Researcher: The target is an Ig-like domain of mouse immunoglobulin superfamily DCC subclass member 4.

Target sequence: PAISQAPEALSRTRASTARFVCRASGEPRPALHWLHDGIPLRPNGRVKVQGGGGSLVITQIGLQDAGYYQCVAENSAGTACAAAPLA

Starting minibinder: MSEEEILRLLRRHFREMKDKDGVVRLVRFTNGSFNVSFIASDGEAKLIESDHPEYYETIRRAVLERAEEFGIKDVRIIEAENQ

Backbone model:
């Protein structure tokens, strides 16, 4: 698979909202998931994954949300990823 | 992926980061699996995953050694719970 649209670096103040977008191509159609500093991201009331996995929204940003967000595209042919910081 | 293949990829990914500012994150999960993320300042990223807990200590040492060898300063080793 390949990342066709990588997430972009963001800087946000506390309590605001960030949105990362990631798109991938490949055959078979890859599945997308997100890591925060290498740890699988778990959706909750503030952290939502939308758009079939390619849209990550974080509301009410706190200090714990800073770091690198990596999208990972996987299918049977392999893995591709890209990442961006949230400052 | 075998331990030897992981070691080869680690060296390749560190070498590719040498001329870029970047970060490396090694995460070990409670079930013994682990991954290594390589994130360059230009947004390129690589990921190595392993479900072989017996490889972890060799890979941890290699991450630290390669980081020093290639001048990568931002390396973090993280313990995390499985989900």
């Amino acid at each position: 698979p390949a990342i066709s649209q990588a997430p972009e670096a963001l800087s946000r103040t506390r309590a605001s909202t960030a949105r990362f977008v990631c798109r991938a191509s490949g055959e078979p159609r890859p599945a997308l998931h997100w890591l925060h500093d290498g740890i699988p991201l778990r959706p909750n009331g503030r952290v939502k994954v939308q758009g079939g996995g390619g849209s990550l929204v974080i509301t009410q940003i706190g200090l714990q949300d800073a770091g690198y967000y990596q999208c990972v595209a996987e299918n049977s042919a392999g893995t591709a990823c890209a990442a961006a910081p949230l400052a | 992926m075998s331990e030897e293949e992981i070691l080869r990829l680690l060296r390749r990914h560190f070498r590719e980061m040498k001329d870029k500012d970047g970060v490396v994150r090694l995460v070990r999960f409670t079930n013994g699996s682990f991954n290594v993320s390589f994130i360059a300042s230009d947004g390129e990223a690589k990921l190595i995953e392993s479900d072989h807990p017996e490889y972890y200590e060799t890979i941890r040492r290699a991450v630290l050694e390669r980081a020093e060898e290639f001048g990568i300063k931002d390396v973090r080793i993280i313990e995390a719970e499985n989900q």

Modeller: Every structure and binding outcome here comes from prediction rather than measurement.

Researcher: Is binding gained or reduced with the binder replacements F29I and K46N?

Modeller: Greatly reduced, by prediction, so the start remains the running best. Binder I29 still rests against target P40, and position 46 stays marginal. Elsewhere, the binder loses V23's packing with target Y68, V27's with target I39, and S37's hydrogen bond to target Q70. The binder's sheet may have shifted, though either replacement could be responsible.

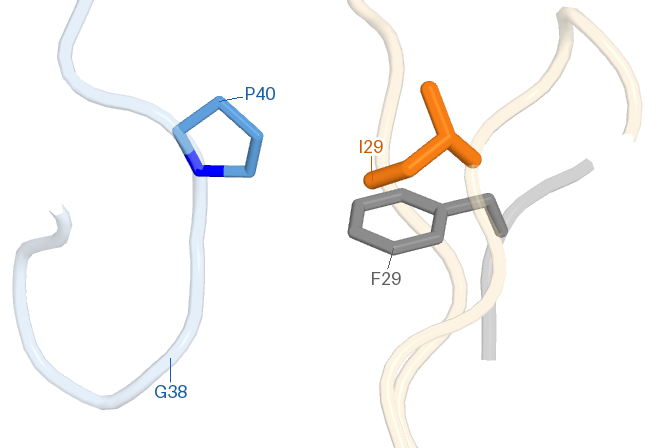
F29I beside target G38 and P40, with the old side chain gray, the new one orange and target residues blue. The close-ups each come from a single predicted structure, whose polar contacts are dashed; the text goes by what most predictions agree on, which may be fewer bonds.

Researcher: What is your best estimate: does binder I39Y strengthen, weaken or preserve binding?

Modeller: It roughly preserves predicted binding and is not carried forward. Tyrosine keeps isoleucine's packing against target Y68 and A83 and adds a hydrogen bond to target Q70. However, hydrogen bonds from binder G43 to target A83 and from binder Q83 to target R42 disappear, so gains and losses may cancel.

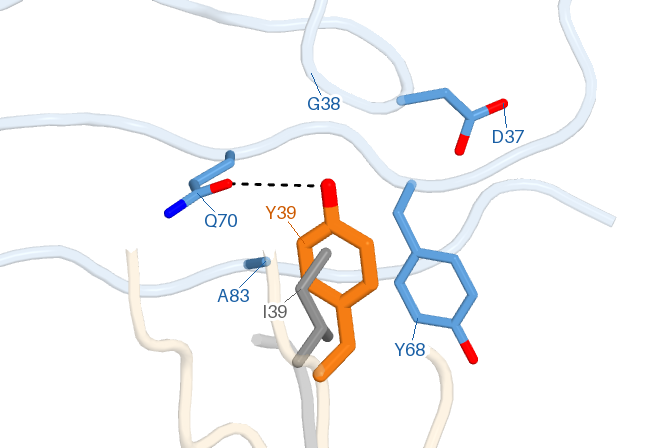
I39Y with target D37, G38, Y68, Q70 and A83.

Researcher: L47K with E49R would impair recognition of the target. True or false?

Modeller: True, predicted recognition is badly impaired. In the running best, binder L47 lies against target L35 and V72, while binder E49 sits near the like-charged target E74. The variant has no reliable placement. Putting a charged lysine on that hydrophobic patch is a plausible cause, but the pair does not isolate it.

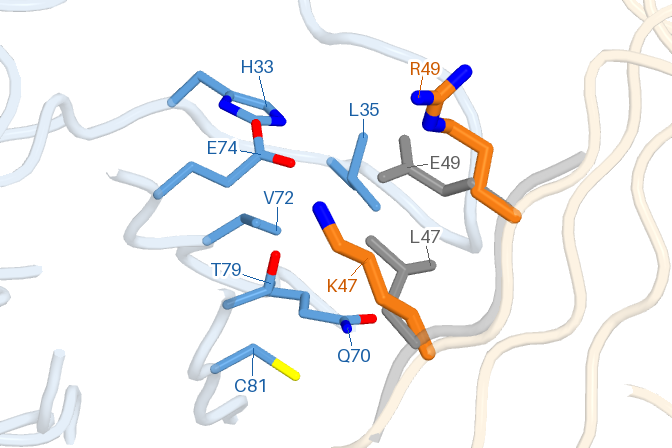
L47K and E49R laid onto the earlier design's pose, near target L35, V72 and E74.

Researcher: How does the variant with E44R and I78L fare against the running best?

Modeller: It fares better in the predictions and becomes the running best. Binder position 44 has no stable target contact before or after. Binder L78 only grazes target D37 and I39, where isoleucine packed against the latter, and binder Q83 loses its hydrogen bond to target R42. These contacts do not explain the gain.

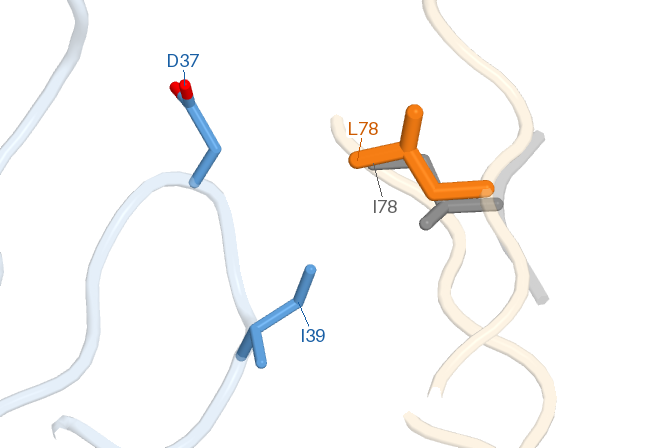
I78L beside target D37 and I39.

Researcher: How does L47P with L78F compare with the running best in affinity?

Modeller: Its predicted affinity falls far short, and no dependable bound arrangement emerges. Proline removes the leucine that covers target L35 and V72, and its missing backbone NH may disturb the binder's third strand. The effect of the larger ring at binder position 78, on the interface's fringe, cannot be separated out.

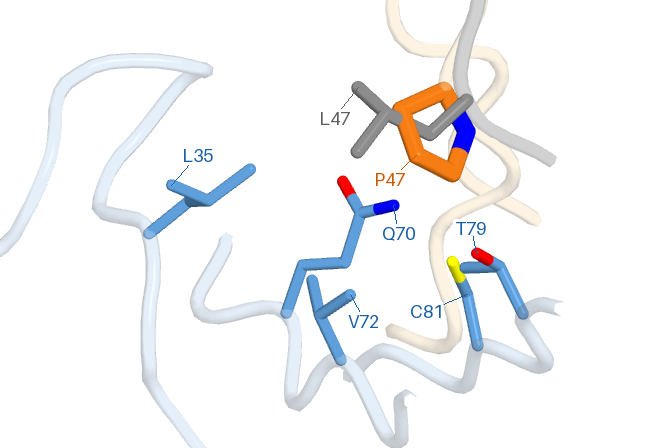
L47P laid onto the earlier design's pose, near target L35, Q70 and V72.

Researcher: Is binding gained or reduced when L47P comes with N35Q?

Modeller: Predicted binding is sharply reduced, again with uncertain placement. Binder N35 normally hydrogen-bonds to the backbone of target G38, and the longer glutamine may fit that spacing poorly. Still, both proline variants fare badly, which points toward L47P without clearing N35Q.

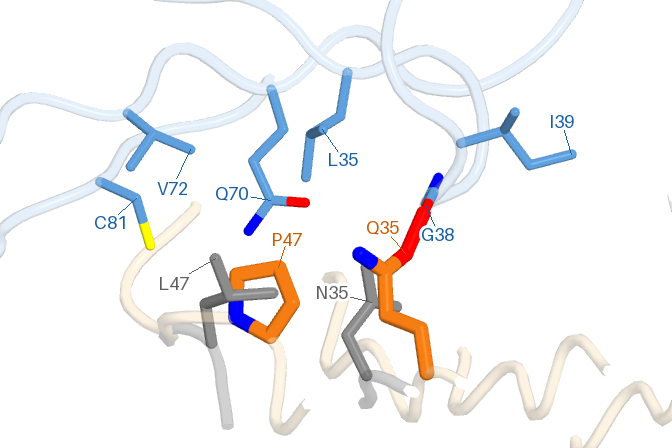
L47P and N35Q with target L35, G38, I39 and V72.

Researcher: Would you estimate that S37V strengthens, weakens or preserves binding?

Modeller: It weakens it greatly, by this prediction. Serine, in the binder's second strand, hydrogen-bonds to target Q70. Valine can only lean against that glutamine, and binder A45 loses its own contact with it. In this background, nonpolar packing apparently fails to make up for the hydroxyl.

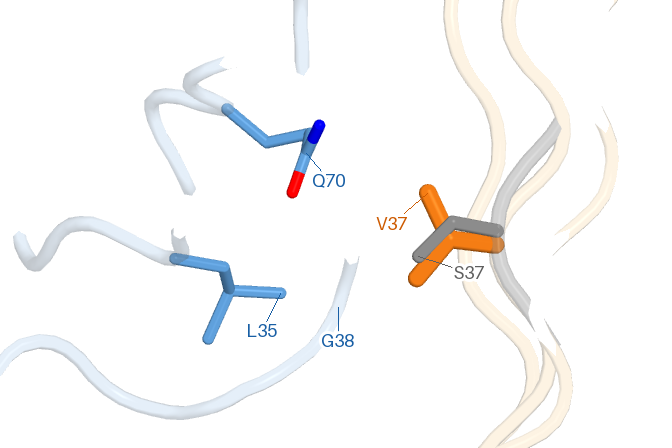
S37V beside target L35, G38 and Q70.

Researcher: F29V with N35D would impair recognition. True or false?

Modeller: True, modelled recognition is severely impaired, and the binder cannot be placed with confidence. Valine has less reach than the phenylalanine that meets target P40. Aspartate lacks the amide hydrogens that asparagine can donate to the backbone of target G38. Either change could loosen the hold on this target loop.

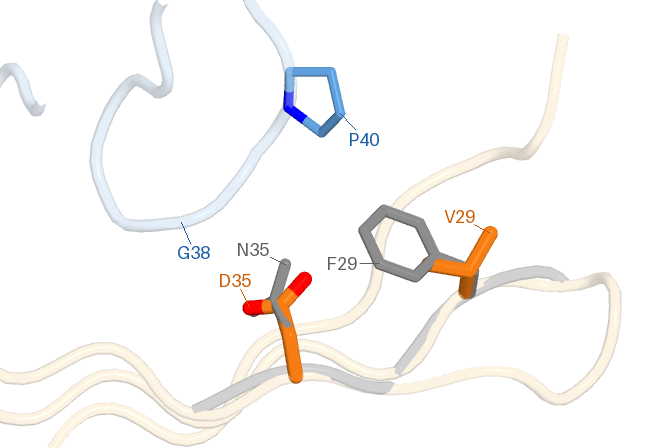
F29V and N35D laid onto the earlier design's pose, beside target G38 and P40.

Researcher: How does the binder fare with F29T and I39V?

Modeller: Far worse than the running best, by prediction. Binder T29 loses steady contact with target P40, although binder V39 still meets target Y68 and A83. Also gone are binder R25's salt bridge to target D37, binder G43's backbone bond and binder A45's contact with target Q70. Shrinking both side chains may unsettle the wider fit.

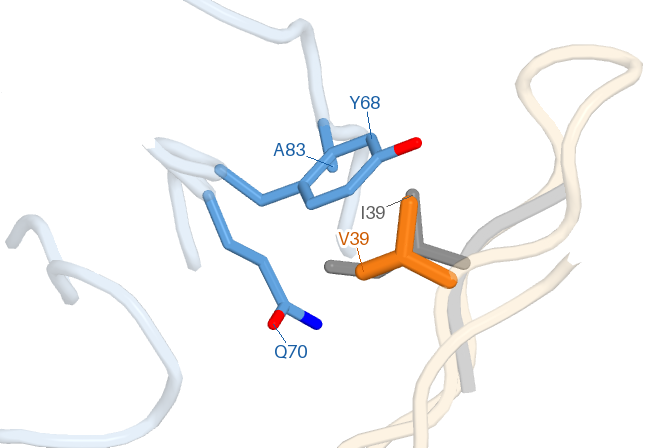
I39V with target Y68, Q70 and A83.

Researcher: How does the affinity of G43L with R76H compare with the running best?

Modeller: It is predicted to fall far short. Binder G43 makes a backbone-to-backbone hydrogen bond with target A83, which leucine trades for contact with target P85. Binder position 76 loses its faint touch on target D37, and binder S37 its bond to target Q70. I suspect the lost backbone pairing, though the pair cannot establish that.

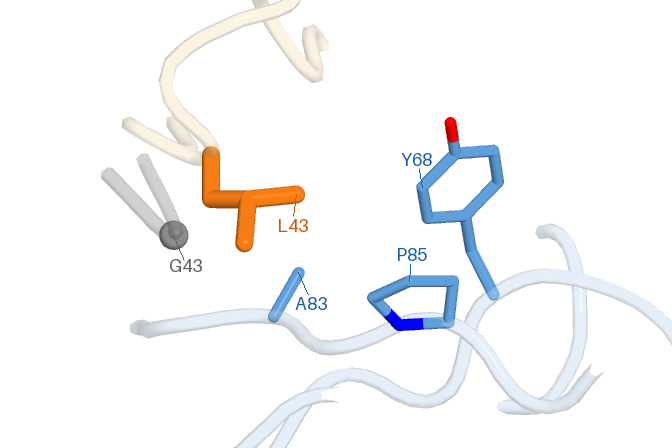
G43L near target Y68, A83 and P85.

Researcher: Is binding gained or reduced with A80L and Q83P?

Modeller: Reduced, in the prediction. Binder A80 nestles against target I39, whereas leucine makes no lasting contact despite its size. At the binder's tail, Q83 lies against target P40, while proline only brushes target P40 and R42. Both replacements thin the contact with this loop, which may explain the decline.

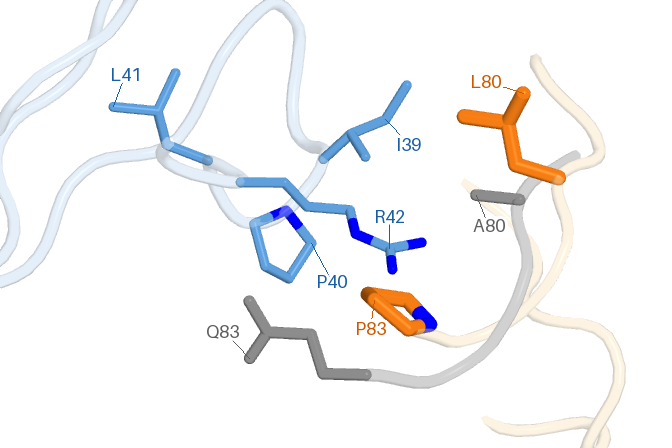
Q83P and A80L beside target I39, P40, L41 and R42.

Researcher: By your estimate, does S37V with E49R strengthen, weaken or preserve binding?

Modeller: It strengthens predicted binding, and this variant becomes the running best. Binder R49 turns a like-charge encounter with target E74 into a salt bridge. Binder V37 gives up serine's hydrogen bond and packs against target G38 and Q70, while the backbone of binder K46 now bonds to that glutamine. Since S37V alone does badly in the same background, E49R accounts for the turnaround, probably through charge complementarity. That also casts more suspicion on L47K in the earlier pair.

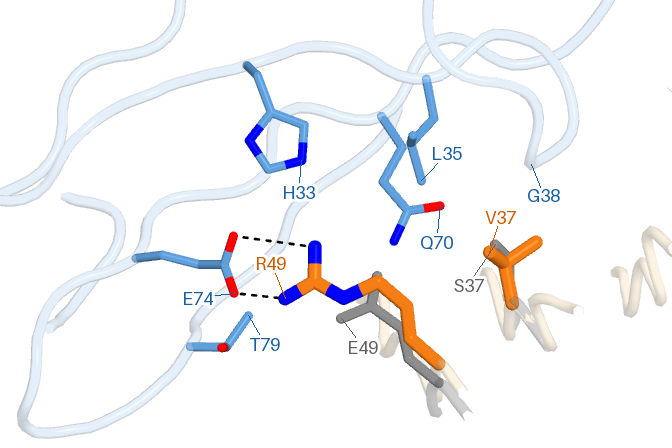
S37V and E49R with target H33, G38, Q70 and E74.

Researcher: A45Q with R49H would impair recognition. True or false?

Modeller: True, predicted recognition suffers heavily, with no trustworthy bound structure. Binder A45 fits against target Q70, C81 and A82, where glutamine may be too large. Histidine is shorter than arginine and mostly neutral, so it is unlikely to sustain the salt bridge to target E74. Both could contribute.

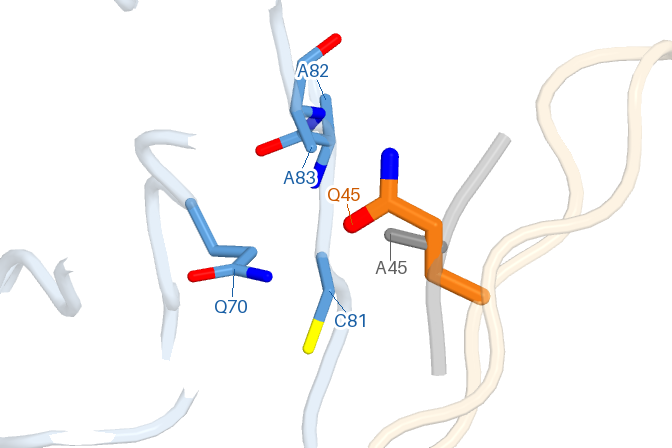
A45Q among target Q70, C81, A82 and A83.

Researcher: How does G43L alone fare against the running best?

Modeller: It is predicted to fare far worse. Leucine again reaches target P85 at the expense of the backbone bond to target A83, and binder A45 and K46 both lose contacts with target Q70. Here the replacement is isolated. Glycine's lack of a side chain probably lets the two backbones meet.

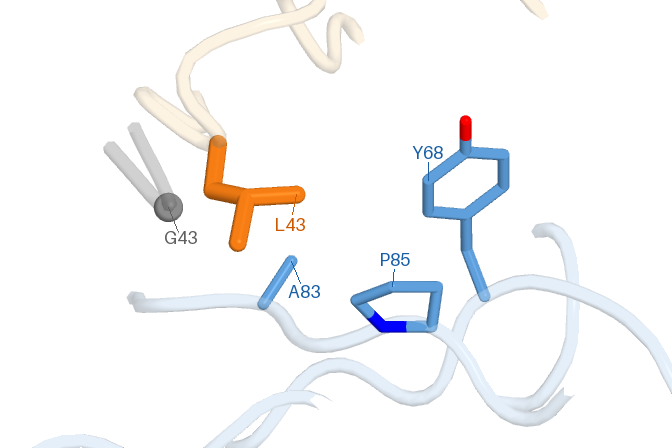
G43L beside target Y68, A83 and P85.

Researcher: Where does V37A with R49D stand in affinity relative to the running best?

Modeller: Far below it, as modelled. Alanine only skims target G38 and Q70, which valine packs against, and aspartate puts a negative charge back beside target E74. Lost packing and renewed repulsion probably outweigh the closer contact between binder L78 and target I39.

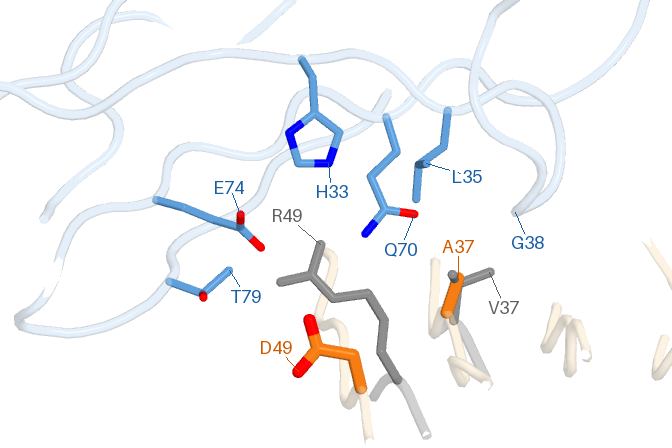
V37A and R49D with target H33, G38, Q70 and E74.

Researcher: Is binding gained or reduced with R49E and L78I?

Modeller: Computed binding is much reduced. Both replacements restore starting residues. Binder I78 regains its packing against target I39, but binder E49 faces target E74 with a like charge in place of a salt bridge, and binder R25 loses its bridge to target D37. This fits a preference for positive charge at binder position 49.

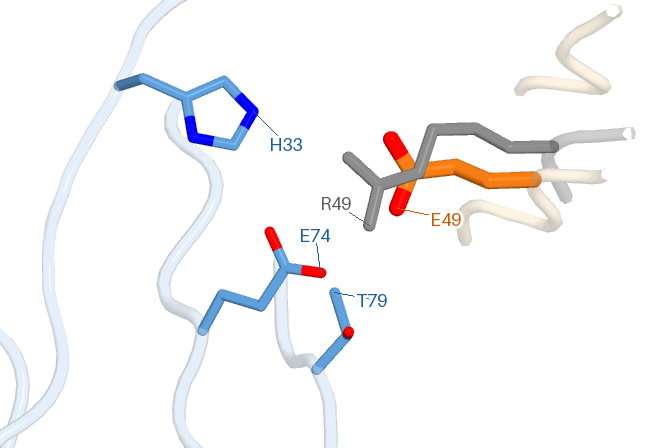
R49E near target H33, E74 and T79.

Researcher: What is your estimate for S33G: is binding strengthened, weakened or preserved?

Modeller: Strengthened, by prediction, making this the running best. Position 33, in the binder's second strand, has no persistent target contact as either serine or glycine, so the contacts offer no explanation. Glycine might ease the local backbone shape, but that is conjecture.

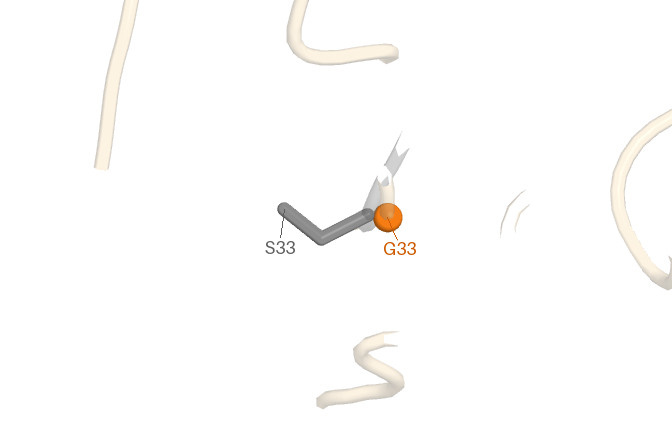
S33G, with no target residue close enough to be drawn.

Researcher: G43V with L78N would impair recognition. True or false?

Modeller: True, a large loss is predicted. Binder V43 forfeits the backbone bond to target A83, while binder N78 stays peripheral. Binder V37 also loses its packing against target G38 and Q70, and binder K46 its bond to the latter. As with leucine, a side chain at binder position 43 seems disruptive, although L78N may contribute.

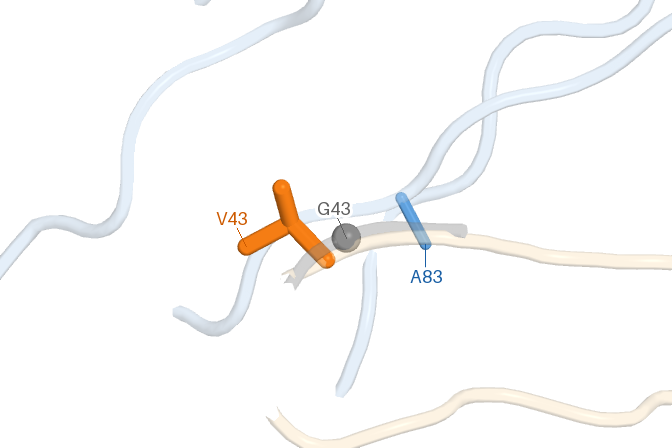
G43V beside target A83.

Researcher: How does R25Y with R76P fare against the running best?

Modeller: Much worse, in the prediction. Tyrosine hydrogen-bonds to target D37 and packs against it and target G38, but cannot supply arginine's salt bridge. Proline drops a faint contact with target D37 and may distort the binder's fourth strand. Binder N35 and K46 lose their hydrogen bonds too, and binder V37 its contact with target Q70. Neither replacement can be singled out.

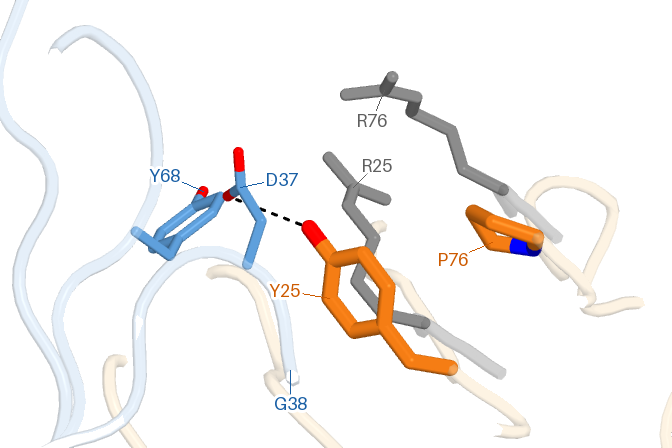
R25Y and R76P with target D37, G38 and Y68.

Researcher: Which design is best overall?

Modeller: The one carrying S33G, S37V, E44R, E49R and I78L. It is predicted to bind far better than the start, with a confidently modelled interface.

Final sequence: MSEEEILRLLRRHFREMKDKDGVVRLVRFTNGGFNVVFIASDGRAKLIRSDHPEYYETIRRAVLERAEEFGIKDVRILEAENQ

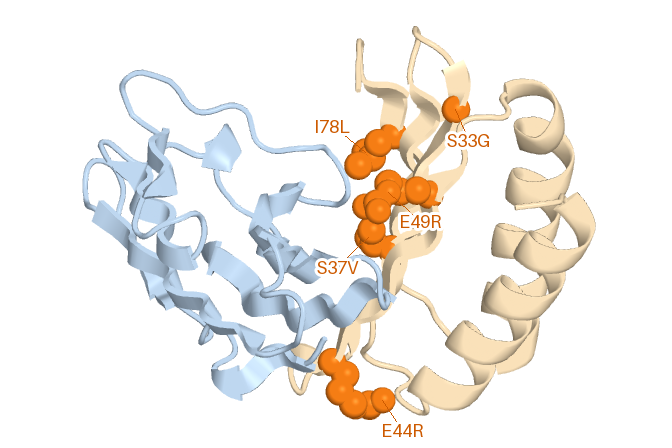
The final complex, with the target pale blue, the binder pale orange and side chains that differ from the start as orange spheres.

Researcher: What does this target want from a binder?

Modeller: The predictions favor a sheet whose third strand fits closely against the target's strands. That means glycine at binder position 43 for backbone pairing with target A83, a small alanine at 45 against target C81 and A82, a hydrophobic leucine at 47 over target L35 and V72, and arginine at 49 opposite target E74. Target Q70 is met by the binder's K46 backbone and V37, a valine favored only alongside R49. Binder position 39 needs a sizeable side chain against target Y68 and A83, with isoleucine and tyrosine about equal in the starting background.

Along the target loop from D37 to P40, the favored binder keeps R25 for a salt bridge, N35 for a hydrogen bond to the backbone, and V27, F29 and A80 for nonpolar packing, though the evidence comes from contacts and paired replacements. The predictions argue against bulk at binder position 43 and acids at 49. More tentatively, they disfavor proline within the binder's strands, charge at 47, a larger residue at 45 and a smaller one at 29.